A minibinder against a bacterial Fis family transcriptional regulator

The starting design was an 82-residue minibinder that laid a five-stranded sheet against a helix of its target, a bacterial Fis family transcriptional regulator. Every structure here was computed, and every statement about binding was inferred from those structures rather than measured.

Target sequence: MKSSNPQIGSAFDDYLEAEDLLTEANEIAIKRVIAWQLQQEITSKQMTKTSVAKAMGTSRAAVDRLLDPTNTSVTLNTLGKAASVLGKRIKIELVEG

Starting design: MSLAERARRLFRRIQRRLGPERRLRLIEAWVERGRLFLLLREGDRAHAFYLRPDGTLVFVSARYDDDDDNDISVVTQTIKLD

The predicted pose of the binder on its target:
Amino acid sequence: MKSSNPQIGSAFDDYLEAEDLLTEANEIAIKRVIAWQLQQEITSKQMTKTSVAKAMGTSRAAVDRLLDPTNTSVTLNTLGKAASVLGKRIKIELVEG
Amino acid sequence: MSLAERARRLFRRIQRRLGPERRLRLIEAWVERGRLFLLLREGDRAHAFYLRPDGTLVFVSARYDDDDDNDISVVTQTIKLD
Repeated sequence: MKSSNPQIGSAFDDYLEAEDLLTEANEIAIKRVIAWQLQQEITSKQMTKTSVAKAMGTSRAAVDRLLDPTNTSVTLNTLGKAASVLGKRIKIELVEG
Repeated sequence: MSLAERARRLFRRIQRRLGPERRLRLIEAWVERGRLFLLLREGDRAHAFYLRPDGTLVFVSARYDDDDDNDISVVTQTIKLD
């Protein structure tokens, strides 16, 4: 059963939900940019997804999924492991625009 | 309006805001949780963009770190489109 405090907490609850959605949107953007950059690294190093999978100790299908632009469930930890296999570290920074 | 049309409209707004000297190419557009995202290429850099409800453009950029080619830096910035 869902519980709510309808009158006093409504505007505050809306604020928290909006912040959660914005945080999620940032994560989606960050994950996609990292995945795209890693694909470019694989190409530039003339590697195959199969060889990346071997180095990661996983399947080629798992590498396909982590690089798939439609896959939103990939974790930053998994992307970081792929980057490490490619000799890269991922740094996330915020810069005032 | 189709996804392609929405993507082209947002891409033109971004290009206009950033200026013609920025040589941007649209790679992908997709919708996630009701929000339009664009992935753009600029040389060896990638940018992902989405628009906040208040009209603020958020963009996430990846590039190689100037100080260490072994690091990929991911930078998040905000700018106002209007």

Binder F37, A48, Y50 and V60 covered the helix around target A25, N26, A29 and I30, while binder I27, L39, R41 and A46 surrounded target W36. The binder's fifth strand paired with the target strand running from R89 to V95. Each mutant was built on the incumbent, the best design so far, and compared with it. All mutations were in the binder.

V60L was predicted to impair binding severely. The valine had rested against target A29, I30 and V33, and with leucine no reliable complex could be modelled. Leucine branches farther from the backbone, and its shape may not have suited this close approach to the helix. The starting design remained the incumbent.

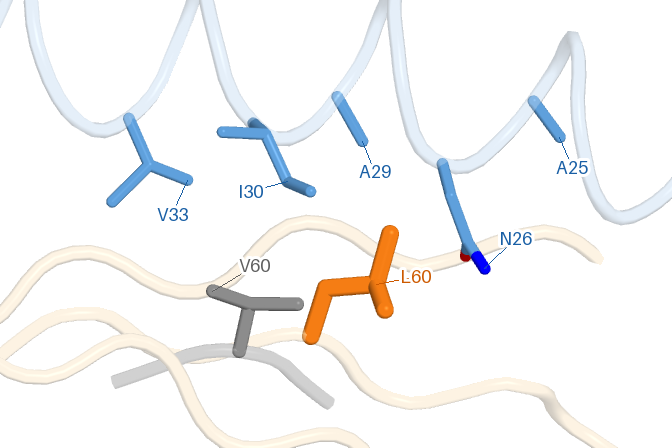
V60L near target A29, I30 and V33, with the old side chain in gray, the new one in orange and target residues in blue. Only one of the repeated predictions is pictured each time, with dashes for its possible hydrogen bonds; a bond that most other predictions lack is treated as absent in the text.

S73R was expected to enhance affinity. The serine, on the fifth strand, had only grazed target K91 and E93, whereas arginine formed a salt bridge with E93. That charge pair probably outweighed the loss of contacts between binder E28 and target P69 and between binder V60 and target V33. This mutant became the incumbent.

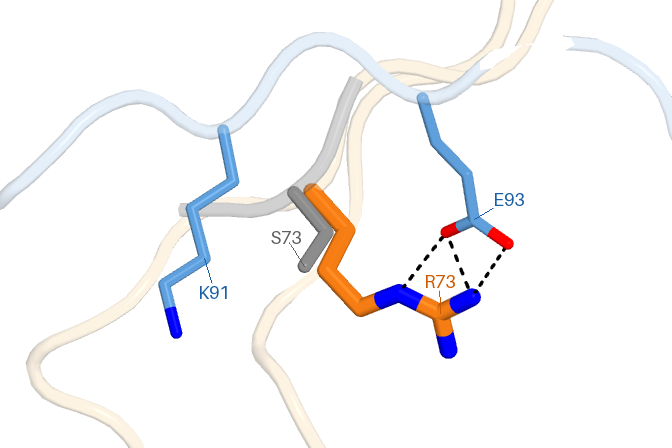
S73R beside target K91 and E93.

With L39E, Y50M and V60F together, predicted binding was far weaker, and the mutant was dropped. No dependable pose emerged. The mutations had replaced a leucine lying against target R32 and W36, a tyrosine hydrogen bonded to target N26, and the valine over target A29 and I30. Crowding by phenylalanine was plausible, but the three effects could not be separated.

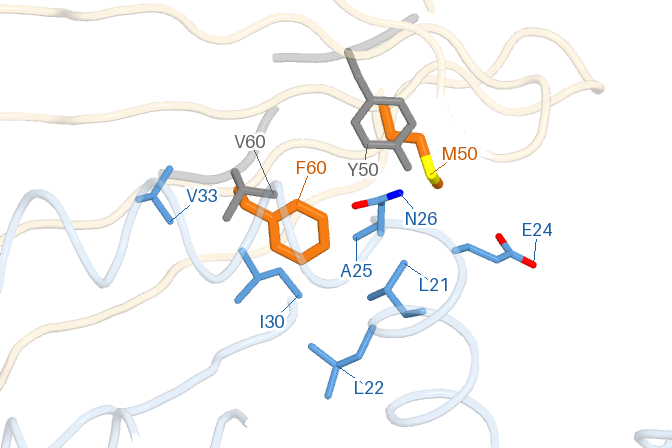
V60F and Y50M with target A25, N26, I30 and V33.

The pair W30S and V58R was expected to reduce affinity and was not kept. On the first strand, serine traded tryptophan's broad contact with target R32 for a hydrogen bond. Position 58 scarcely reached target N26 with either side chain. Binder E32 gained a salt bridge to target R32, but binder Y50 shifted its hydrogen bond to the backbone of target N26, and binder Y64 lost one to target Q37. Lost aromatic packing was one possible cause.

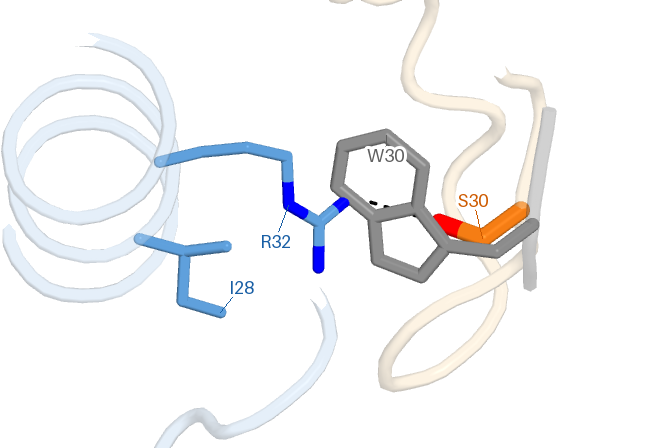
W30S next to target I28 and R32.

Predicted binding was stronger with D71V and V75T, which were carried forward. On the fifth strand, valine gave up the aspartate's salt bridges to target R89 and K91, while threonine lay against target E93 as its predecessor had. Binder Y64 also lost its hydrogen bond to target Q37. These contacts did not explain the gain, although valine's preference for strands may have helped.

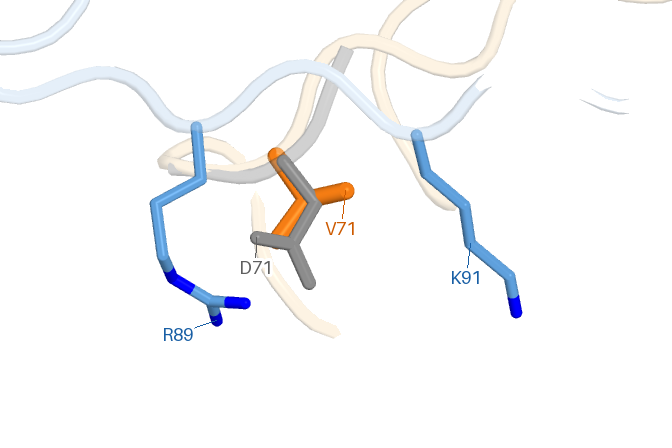
D71V alongside target R89 and K91.

Combining E32L, A62M and I72A was predicted to impair binding greatly, so the incumbent stood. Leucine kept the glutamate's contact with target I28 but lost its hydrogen bond to target T72. Methionine reached beyond target V33 to I34 and Q37. Alanine preserved the backbone pairing at binder position 72 but lost isoleucine's packing against target Q37, K88 and I90. That loss may have mattered, though no mutant isolated it.

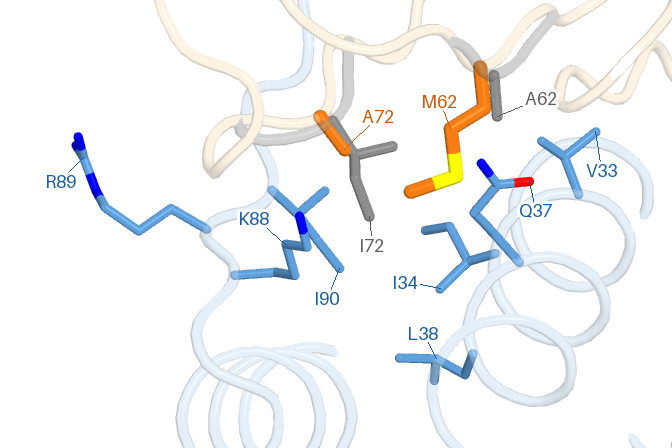
I72A and A62M among target V33, I34, Q37, K88 and I90.

R33E with Q77F left predicted binding about the same, and neither was retained. The loop arginine's salt bridge to target E24 gave way to two neighbouring negative charges. Phenylalanine brushed target V95, where glutamine had made no lasting contact. Unless the effects cancelled, the salt bridge contributed little.

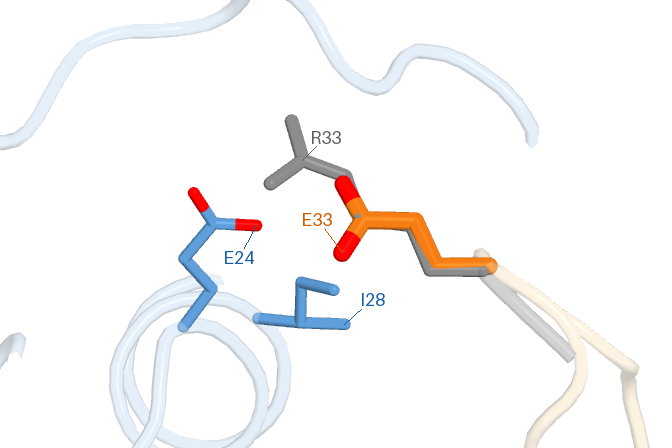
R33E near target E24 and I28.

S61T, D69P and Q77R were together predicted to improve binding, giving a new incumbent. Position 61 made no steady target contact before or after, and proline kept the loop's backbone hydrogen bond to target K88. Arginine now lay against target V95, as did binder T75. Extra packing at the strand's end or a stiffer loop could have been responsible.

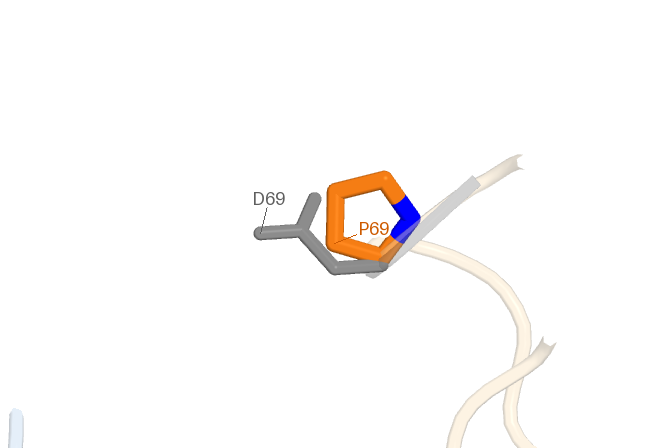
D69P, with no target residue close enough to be drawn.

Y50K was expected to reduce affinity sharply and was discarded. On the third strand, tyrosine had covered target A25 and N26 and hydrogen bonded to N26. Lysine touched only A25, and binder R35 lost its own contact with that residue. A flexible, charged chain apparently could not replace the ring and its hydroxyl.

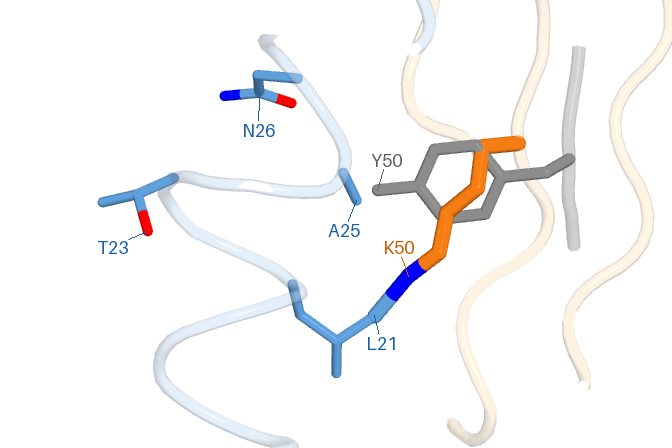
Y50K beside target A25 and N26.

Little change in affinity was predicted for L51A, Y64I and T76I, and the incumbent stayed. Position 51 had no persistent target contact with either residue. Isoleucine at 64 lost tyrosine's packing and hydrogen bond with target E41, and binder D44 lost a backbone hydrogen bond to target Q37. Isoleucine at 76 replaced glancing contacts with packing on target I30 and L94 and backbone pairing with target E93 and V95. Gains and losses may have balanced.

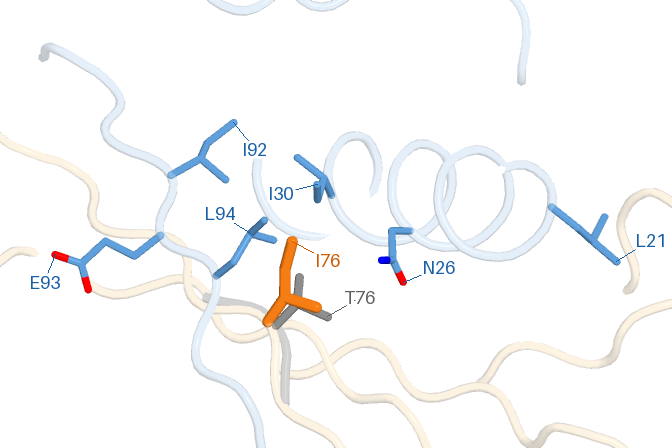
T76I among target I30, I92, E93 and L94.

R33A, V60I and T76I also left predicted binding essentially unchanged and were set aside. Alanine removed the salt bridge to target E24, and isoleucine at 76 again packed and paired along the target strand. Isoleucine at 60 kept target A29 and I30 and added V33. Unlike leucine, it branches at the same carbon as valine, which may explain why it was tolerated in this combination.

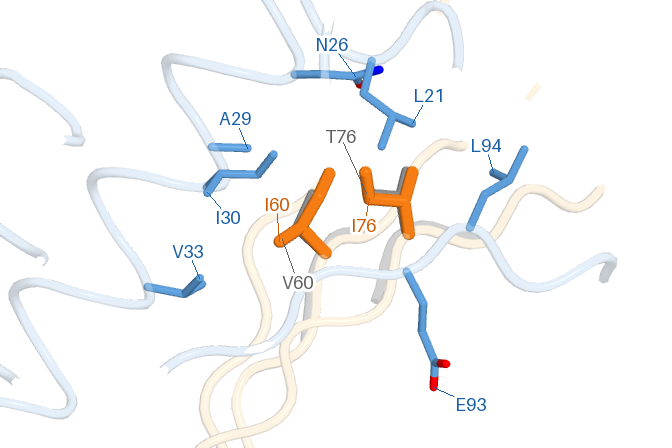
T76I and V60I with target A29, I30, V33 and L94.

Y64I and T76I, without L51A, were expected to leave affinity much as it was and were not adopted. The hydrogen bonds to target E41 and Q37 again disappeared as strand contacts formed at position 76. The matching outcome suggested that L51A had made little difference.

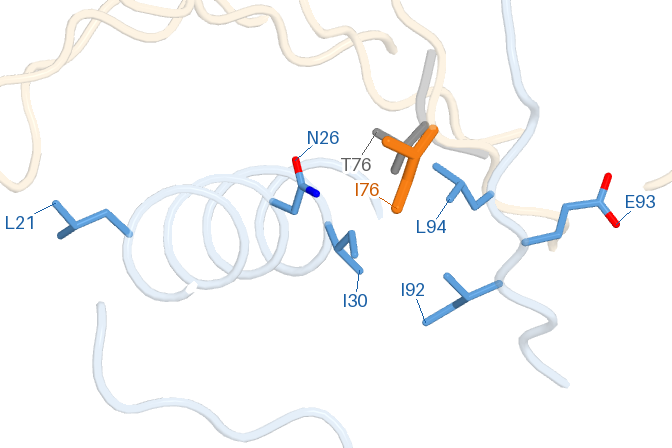
T76I facing target I30, E93 and L94.

For L39E with T75S, predicted binding was weaker, and the incumbent held. On the second strand, glutamate formed a salt bridge with target R32 and still touched target W36. Serine largely lost threonine's contacts with target E93 and V95. Either that loss or the cost of placing a charge where leucine had packed could have outweighed the new salt bridge.

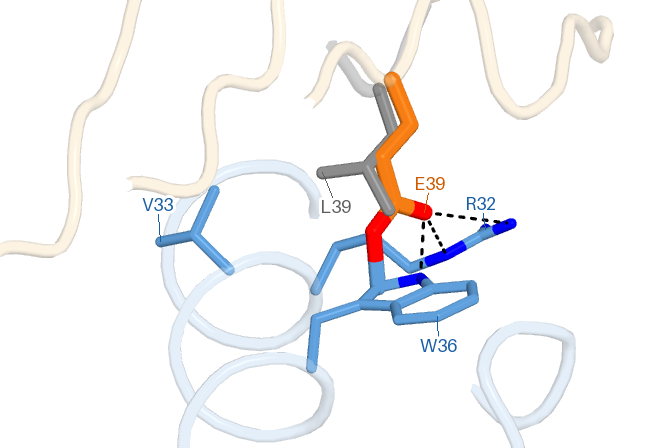
L39E against target R32, V33 and W36.

E32Q, L39E and D44Y were predicted to impair binding heavily and were rejected. Glutamine kept contact with target I28 but not target T72, and tyrosine preserved the loop's backbone hydrogen bond to target Q37. Glutamate at 39 made both a salt bridge to target R32 and a hydrogen bond to target W36. Those bonds may not have repaid the cost of stripping water from a carboxylate, though L39E was never tested alone.

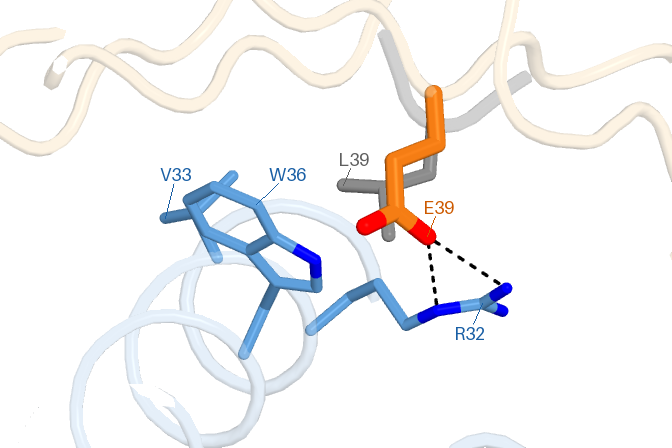
L39E with target R32, V33 and W36.

Predicted affinity hardly moved with N70D and T75I, so neither was kept. The loop aspartate added a salt bridge to target K88 and preserved the backbone bond to target R89. Isoleucine touched target E93 and V95 as threonine had, and binder R73 no longer sat close to the like charge of target K91. These apparent gains did not show in the outcome.

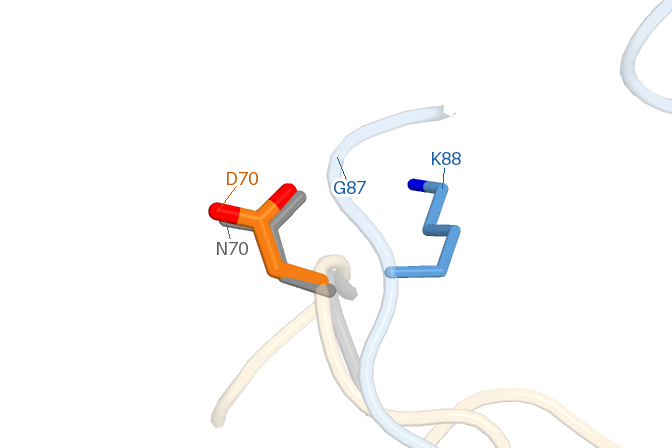
N70D near target G87 and K88.

N70Q was predicted to make no appreciable difference and was not retained. Both residues bonded to target R89 through the backbone, which probably left the side chain fairly free to vary.

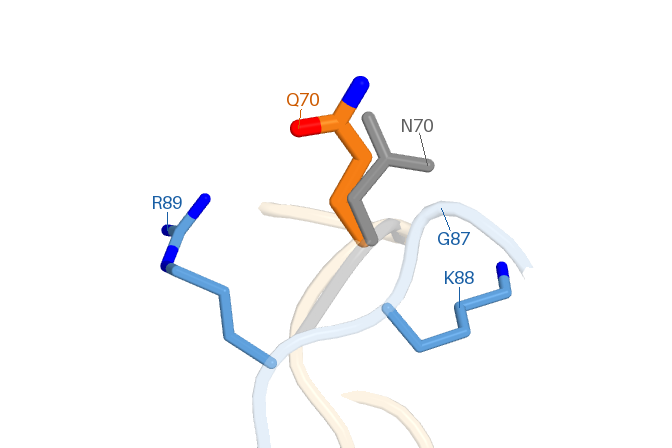
N70Q near target G87, K88 and R89.

The best design overall carried S61T, D69P, D71V, S73R, V75T and Q77R. Its predicted binding was far stronger than that of the starting design, and its interface was modelled with confidence.

Final design: MSLAERARRLFRRIQRRLGPERRLRLIEAWVERGRLFLLLREGDRAHAFYLRPDGTLVFVTARYDDDDPNVIRVTTRTIKLD

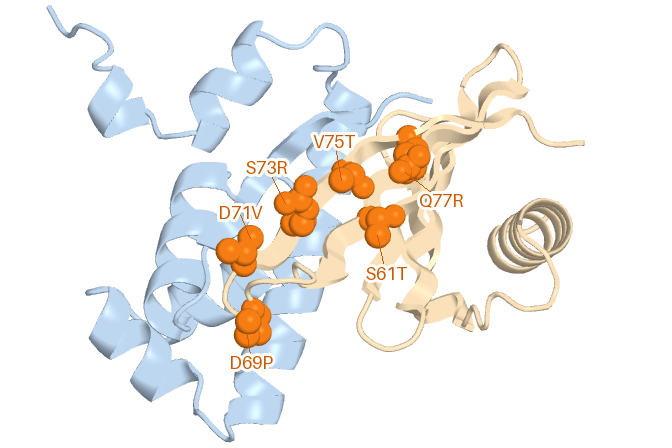
The whole final complex, with the target in pale blue, the binder in pale orange and side chains that differ from the start as orange spheres.

Against the target helix, the predictions favored a close fit: binder Y50 over target A25 and N26, valine or perhaps isoleucine at binder position 60, and, less certainly, binder W30 and L39 against target R32 and W36. Along the target strand, they favored backbone pairing with hydrophobic side chains at binder positions 72 and 74, the latter never varied. They also favored arginine at 73 opposite target E93, with threonine or isoleucine at 75 and arginine at 77 covering target V95.

The clearest things to avoid were leucine at binder position 60 and lysine at 50. Glutamate at 39, substitutions at 32, and shrinking 30, 72 or 75 appeared only in combinations with weaker predicted binding. Binder positions 33, 64 and 70 seemed tolerant, and an added salt bridge did not reliably improve predicted affinity.